A glycine, uncommon within a helix, interrupts a run of larger side chains on the DUF2203 domain-containing protein from Actinomycetes. The surface around it is the target site for a 67-residue minibinder, followed here through a ranked series of variants. All structures and binding effects described come from computation rather than experiment.

Target sequence: MERIFTLDEARALLPAVMREAAELIAARADLAEIDFERRTGGRSELGGLPELKGLQARIEEILSGWSEQGIEVKGIAPVLVDFPSLLDGVSVRLCWIEGERELGWYHRTELGFAGRRPL

Starting binder sequence: MYFLVFFLDKEVVLFDKNYKVIFKSDTDDPDKNLDAVKDYIEENGIDPGKVIEIRIKYKTSELLLGR

Predicted structure:
């Protein structure tokens, strides 16, 4: 069963989610650089295959933690997360994308990102 | 804390809390890979309660294609 968040519950979790997203973003960037250098024959000061695999594991740990809390991850480049919720009896997603400073948007569950409206 | 990570249901890697490789097994037999890492955990007194399992079912290239 999906967890239903109130706006207050989702907003209370957001600071931790934002901090974890910042770690994911840094790991994503390092992983992309290591992978690029490996594919093009370059050298990376960030390391090689063991470091790349460690970054994959850290990213997956973060994603799994969000999923266990009932948070939906819609993407990781950019990071886009949804909190399932109800507004006036309507199924919605309270949504946050990397770079936003607060949880200020929602969309109907059926519409996705294109249907975003301000809270 | 330790991370027991399965890559593509084949390679099994044990990482420390900083995601540094401690031990790994990557043969063509996934069951033997898991057994080898479990034996390492037992032989080295690593508390199973401090081991977190992570399963990665995608290649790095798939992650980097804007997923």
């Amino acid at each position: 069963m999906e967890r239903i968040f109130t706006l207050d519950e989702a907003r209370a979790l957001l600071p931790a989610v934002m901090r974890e997203a910042a770690e994911l973003i840094a790991a994503r960037a390092d992983l992309a650089e290591i992978d690029f250098e490996r594919r093009t024959g370059g050298r990376s000061e960030l390391g090689g295959l063991p470091e790349l695999k460690g970054l994959q594991a850290r990213i997956e740990e973060i994603l799994s933690g969000w999923s266990e809390q009932g948070i939906e991850v819609k993407g990781i480049a950019p990071v886009l997360v949804d909190f399932p919720s109800l507004l006036d009896g309507v199924s919605v997603r309270l949504c946050w994308i990397e770079g936003e400073r607060e949880l200020g948007w929602y969309h109907r569950t059926e519409l996705g990102f294109a249907g975003r409206r301000p809270l | 804390m330790y991370f027991l990570v399965f890559f593509l249901d084949k390679e099994v890697v044990l990482f420390d809390k900083n995601y540094k490789v401690i031990f790994k097994s990557d043969t063509d037999d996934p069951d033997k890979n898991l057994d080898a890492v479990k034996d390492y955990i037992e032989e080295n007194g690593i508390d199973p309660g401090k081991v977190i399992e992570i399963r990665i079912k995608y290649k790095t290239s798939e992650l980097l294609l804007g997923r």

## Candidate 1: arginine at position 7

Binder phenylalanine 7, in the first strand, changes to arginine. Its original contacts are unknown, since the starting design cannot be placed reliably on the target. The predicted effect is negative. Placement remains uncertain, so no contact explains the result, and the start remains the running best.

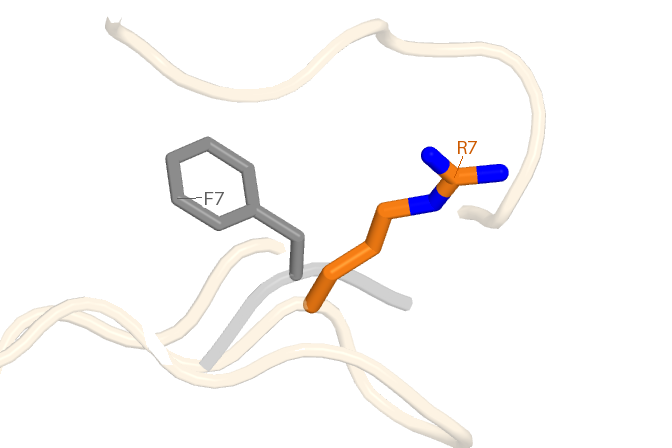
Phenylalanine 7 (gray) to arginine (orange), with the old binder laid onto the new pose; target residues, blue in close-ups, are too distant to appear. Only one of the repeated predictions is pictured each time, with dashes for its possible hydrogen bonds; only those that persist from model to model count as bonds in the text.

## Candidate 2: arginine at position 3

On the same strand, binder phenylalanine 3, also without assignable contacts, changes to arginine. Predicted affinity increases, and this becomes the running best. The binder now has a defined pose, with Arg3 forming a salt bridge to target Glu61. That pairing probably helps orient it, despite the nearby positive charge of target Arg58.

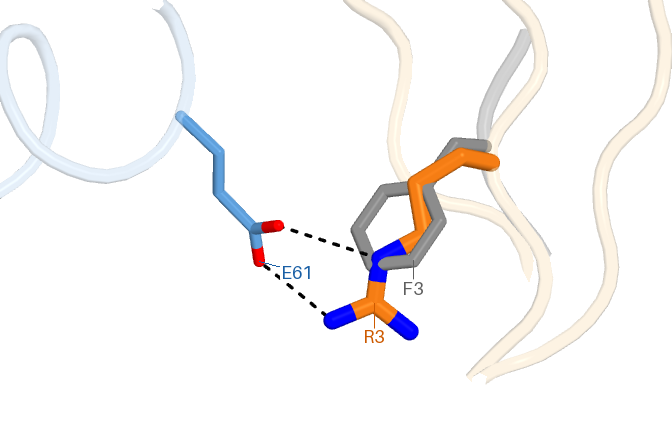
Phenylalanine 3 to arginine, beside target Glu61.

## Candidate 3: positions 19 and 63

The binder edits are tyrosine 19 to threonine and leucine 63 to glycine. Tyr19, in a loop, lies against target Gly54, Ala57 and Arg58 and hydrogen-bonds to Glu61. Leu63, in the second helix, touches target Leu31 and Ile76. Predicted affinity decreases sharply, and neither edit is kept. No reliable pose remains, plausibly because both edits remove packing surface, while glycine may also loosen the helix.

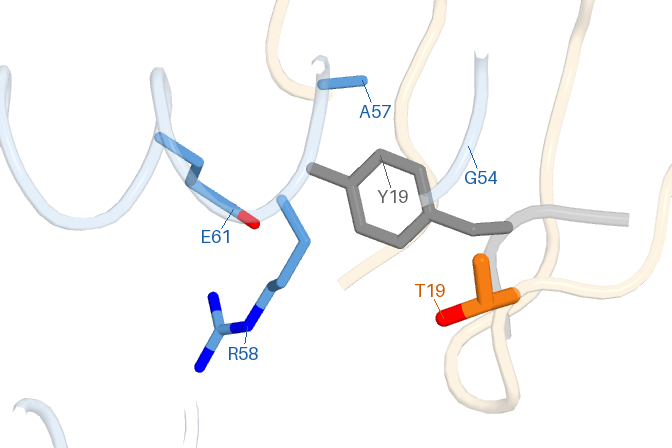
Tyrosine 19 to threonine, with target Gly54, Ala57, Arg58 and Glu61.

## Candidate 4: valine at position 7

Binder phenylalanine 7, which rests against target Lys53, changes to valine. The candidate is expected to be a weaker binder and is set aside. Its placement is uncertain, but the ring may cover the lysine's hydrocarbon stem better than short valine or positively charged arginine can.

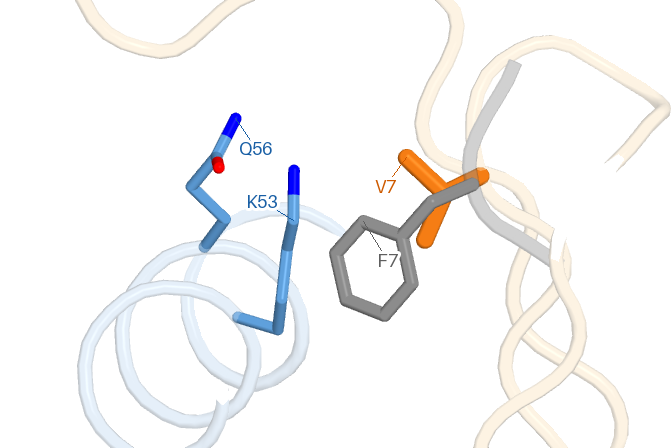
Phenylalanine 7 to valine, near target Lys53 and Gln56.

## Candidate 5: positions 19 and 56

Binder tyrosine 19 changes to histidine, and isoleucine 56 to aspartate. The tyrosine covers the patch around target Gly54, while the isoleucine, in another loop, contacts target Gln56, Ala57 and Glu60. The predicted effect is strongly negative, and the running best stands. The pose becomes unresolved. Histidine may fall short of target Glu61 and aspartate may repel Glu60, but their effects cannot be separated.

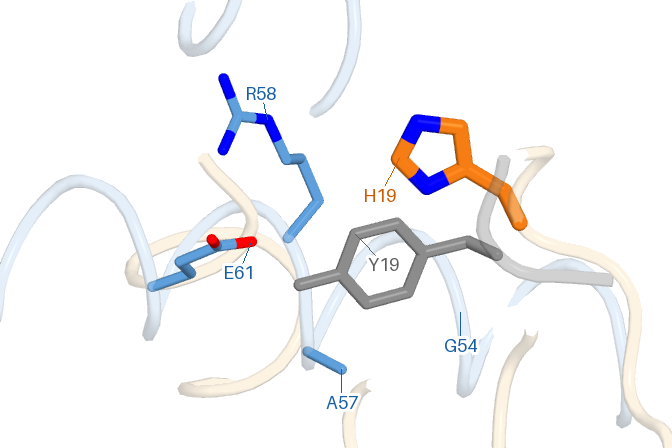
Tyrosine 19 to histidine, laid onto the earlier pose, with target Gly54, Ala57, Arg58 and Glu61.

## Candidate 6: valine at position 58

In the binder's second helix, tyrosine 58 changes to valine. The tyrosine touches target Gln56, makes a backbone hydrogen bond to it, and also hydrogen-bonds to Glu60. Predicted affinity is essentially unchanged, and the edit is not kept. Valine retains only the backbone bond, suggesting that the ring and hydroxyl add little overall.

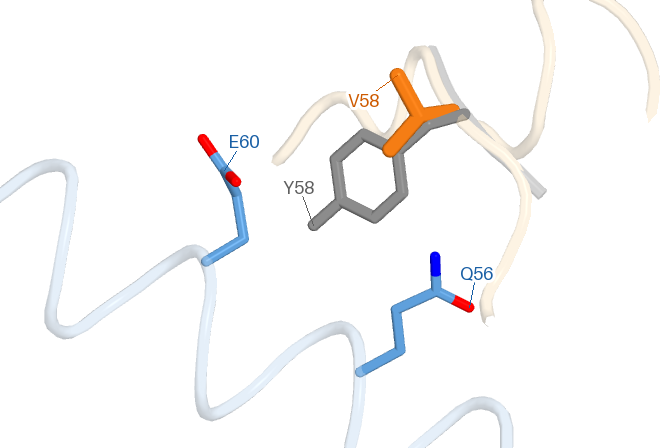
Tyrosine 58 to valine, with target Gln56 and Glu60.

## Candidate 7: asparagine at position 19

The sole edit is binder tyrosine 19 to asparagine, replacing the side chain that spans target Gly54, Ala57, Arg58 and Glu61. A much weaker binder is expected, so tyrosine stays. No dependable pose survives, and here the loss belongs to position 19 alone. Having no side chain, Gly54 probably lets a flat ring lie close to the helix, where asparagine offers neither the area nor the reach.

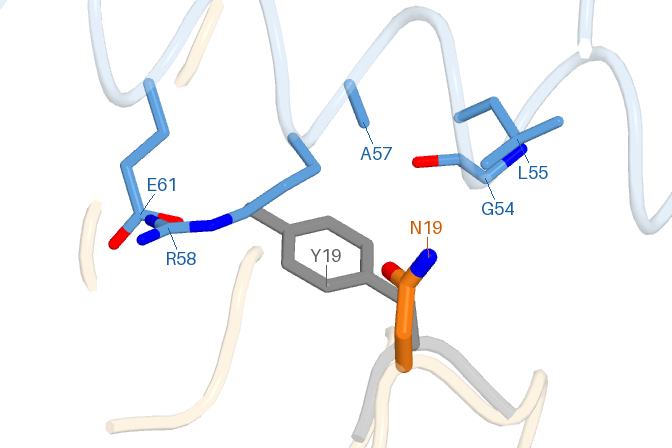
Tyrosine 19 to asparagine, with target Gly54, Leu55, Ala57, Arg58 and Glu61.

## Candidate 8: positions 19 and 55

Binder tyrosine 19 to asparagine, facing target Gly54, is paired with arginine 55 to glutamate in the fourth strand, where the arginine only grazes target Glu60. Predicted affinity decreases steeply, and both edits are dropped. The binder again lacks a clear placement, which losing the tyrosine could explain by itself.

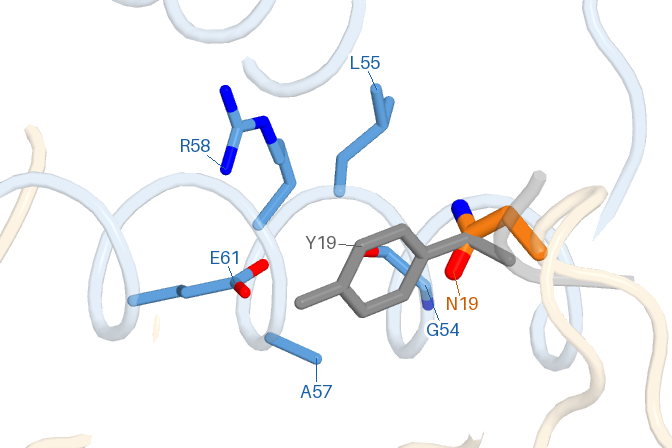
Tyrosine 19 to asparagine in this double variant, facing target Gly54, Leu55, Ala57, Arg58 and Glu61.

## Candidate 9: positions 39 and 56

Binder aspartate 39 changes to alanine, and isoleucine 56 to leucine. Asp39, in the first helix, has no lasting target contact, whereas Ile56 meets target Gln56, Ala57 and Glu60. The predicted effect is strongly positive, and both edits enter the running best.

Leucine touches the same residues, and Ala39 stays off the interface. Binder Asp9 gains a salt bridge to target Lys53. Target Glu60 trades contacts with binder Ile54 and the Tyr58 hydroxyl for hydrogen bonds to the backbone of Lys57 and Tyr58. Leucine may reseat the loop, and alanine may stabilize its helix, but neither can be credited alone.

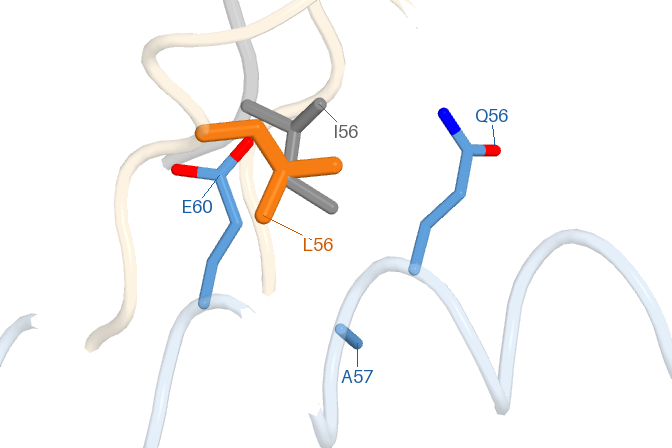
Isoleucine 56 to leucine, with target Gln56, Ala57 and Glu60.

## Candidate 10: positions 66 and 67

At the binder's tail, glycine 66 changes to asparagine and arginine 67 to proline. Gly66 shares a backbone hydrogen bond with target Ala77, and Arg67 brushes target Lys74, Gly75 and Ala77. Predicted affinity decreases, so the old tail stays. Neither replacement holds a steady contact, perhaps because the less flexible tail cannot follow the target loop.

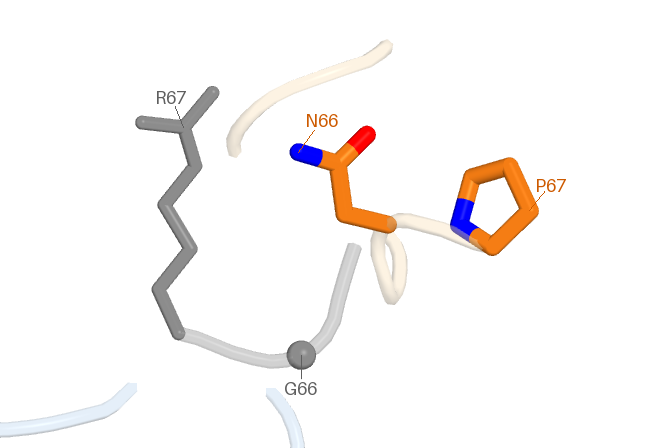
Glycine 66 to asparagine and arginine 67 to proline, with the old binder laid onto the new pose and no target residue near enough to draw.

## Candidate 11: positions 6 and 56

Binder phenylalanine 6 changes to isoleucine, and leucine 56 to aspartate. Phe6, in the first strand, has no regular target partner; Leu56 lies against target Gln56, Ala57 and Glu60. This is expected to be a far weaker binder and is discarded. Ile6 stays uninvolved, Asp56 sits beside negatively charged target Glu60, and the pose shifts. Repulsion is a likely cause, though position 6 could affect the fold.

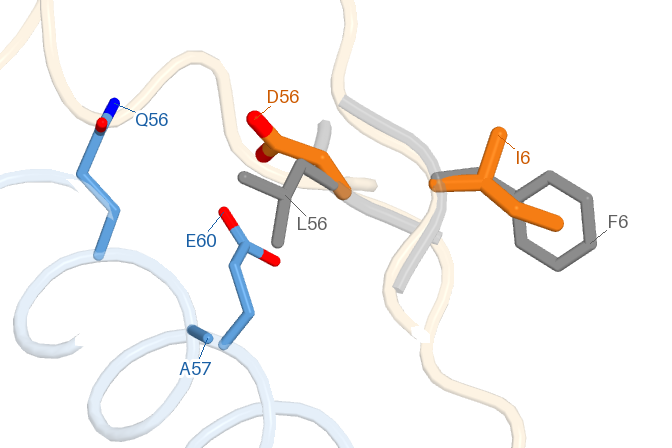
Leucine 56 to aspartate and phenylalanine 6 to isoleucine, with target Gln56, Ala57 and Glu60.

## Candidate 12: lysine at position 55

Binder arginine 55, in glancing contact with target Glu60, changes to lysine. The predicted effect is neutral, and arginine is retained. Lysine keeps both the charge and the marginal contact, which probably makes the two interchangeable.

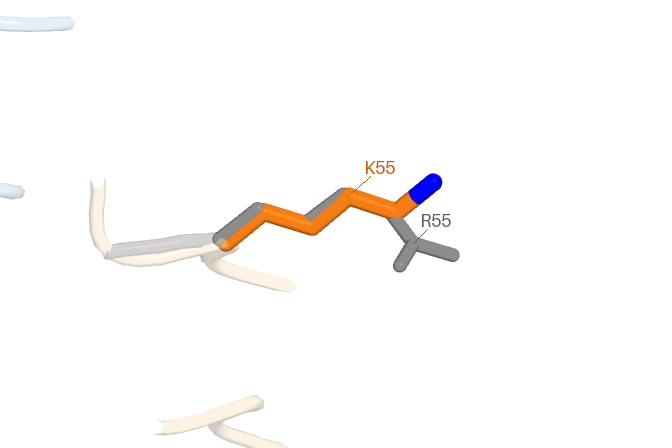
Arginine 55 to lysine, with no target residue close enough to show.

## Candidate 13: positions 8 and 56

The binder edits are leucine 8 to aspartate and leucine 56 to aspartate. Of these loop residues, only Leu56 steadily touches the target, at Gln56, Ala57 and Glu60. Predicted affinity decreases greatly, leaving the running best unchanged. Asp8 finds no partner, Asp56 again approaches target Glu60, and the shifted pose loses the bridge from binder Asp9 to target Lys53. The recurrence implicates Asp56 without isolating it.

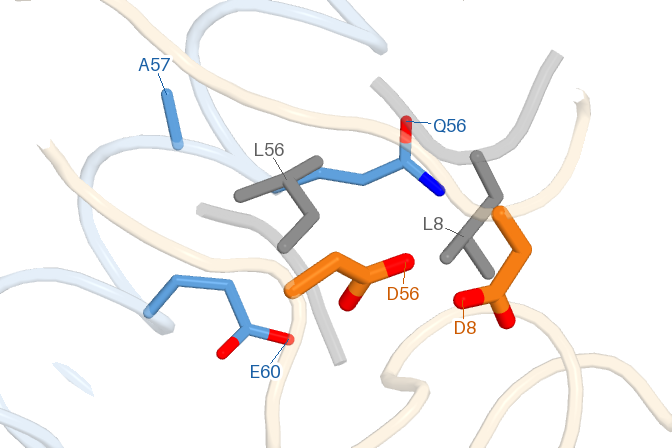
Leucines 56 and 8 to aspartate, with target Gln56, Ala57 and Glu60.

## Candidate 14: serine at position 60

Binder threonine 60, which reaches target Leu31 and Asp35 from the second helix, changes to serine. The predicted effect is negative, and threonine stays. Serine keeps the contact with Leu31 but exchanges Asp35 for target Gln56. The missing methyl group may leave a looser fit.

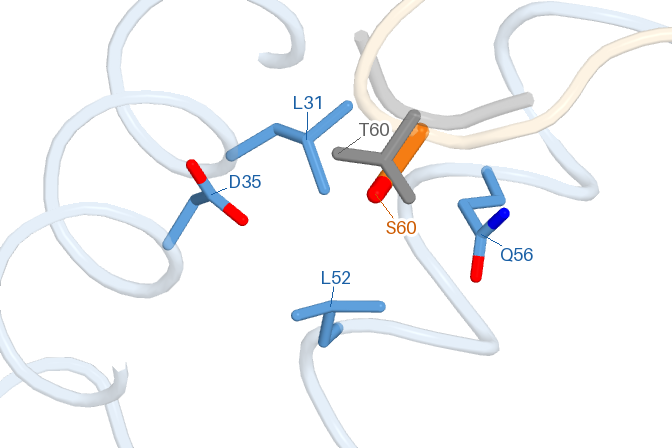
Threonine 60 to serine, among target Leu31, Asp35, Leu52 and Gln56.

## Candidate 15: lysine at position 58

Binder tyrosine 58 changes to lysine. In the running best, it touches target Glu60, Leu63 and Ile76, with a backbone hydrogen bond to Glu60. A stronger binder is expected, and the edit is carried forward.

Lys58 itself has no persistent contact. The pose shifts, bringing binder Ile54 and Lys57 against target Glu60, while binder Thr60 leaves target Leu31 and Asp35 to hydrogen-bond with that glutamate. Since valine was neutral in an earlier background, removing the ring may not be enough; lysine's charge or helix preference could contribute.

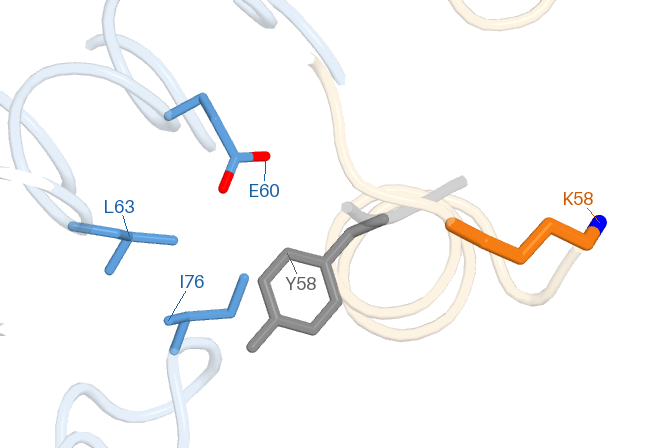
Tyrosine 58 to lysine, with target Glu60, Leu63 and Ile76.

## Candidate 16: positions 56 and 63

Binder leucine 56, now touching target Gln56 and Ala57, changes to isoleucine, as does binder leucine 63, which touches target Ile76. Predicted affinity increases, making this the running best. Ile56 adds contact with target Glu60, and Ile63 stays on Ile76. Binder Thr60 and Leu64 gain contacts with target Ile76 and Arg28, respectively, although binder Lys57 loses its backbone bond to Glu60. Altered branching at either position may tighten the packing.

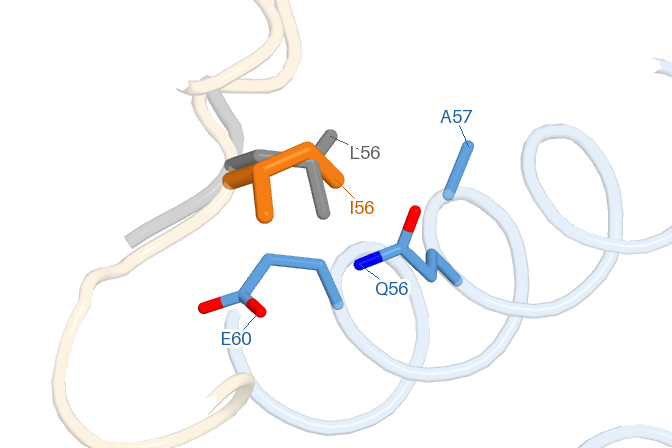
Leucine 56 to isoleucine, with target Gln56, Ala57 and Glu60.

## Candidate 17: asparagine at 19, aspartate at 63

Binder tyrosine 19 changes to asparagine, and isoleucine 63 to aspartate. Tyr19 covers its usual patch and hydrogen-bonds to target Glu61 and the Ala57 backbone; Ile63 rests on target Ile76. The predicted effect is strongly negative, and neither edit is adopted. The pose becomes indeterminate. Losing the tyrosine could suffice, and a charge beside nonpolar Ile76 may add to the cost.

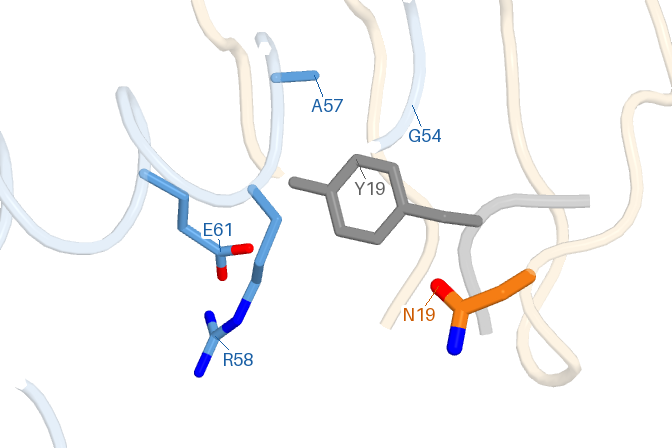
Tyrosine 19 to asparagine, laid onto the earlier pose, with target Gly54, Ala57, Arg58 and Glu61.

## What the predictions favor

The best design overall is candidate 16, expected to be a much stronger binder than the start. It carries Arg3, Ala39, Lys58 and Ile63, with position 56 back at isoleucine.

Final binder sequence: MYRLVFFLDKEVVLFDKNYKVIFKSDTDDPDKNLDAVKAYIEENGIDPGKVIEIRIKKKTSEILLGR

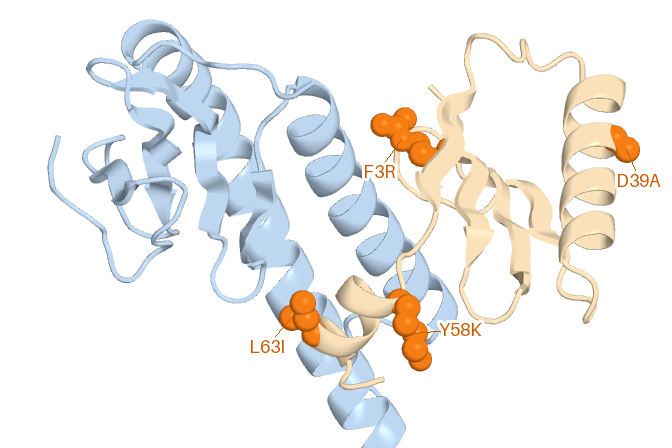
The final complex, with the target pale blue, the binder pale orange and side chains that differ from the start as orange spheres.

The predictions most clearly favor tyrosine at binder position 19, covering target Gly54, Ala57 and Arg58 and hydrogen-bonding to Glu61. Around it, they favor arginine at position 3 to pair with Glu61, phenylalanine at 7 against target Lys53, and a branched nonpolar side chain at 56 over target Gln56 and Ala57. Binder Asp9 and Glu11 supply modelled salt bridges to Lys53.

Along the binder's second helix, the preferred arrangement has lysine at 58, threonine at 60 and nonpolar residues at 63 to 65, which cover target Ile76, Ile59 and Leu31. The changes to avoid, as modelled, are a smaller polar residue at 19, arginine or valine at 7, a stiffer tail and, probably, a negative charge at 56 beside target Glu60.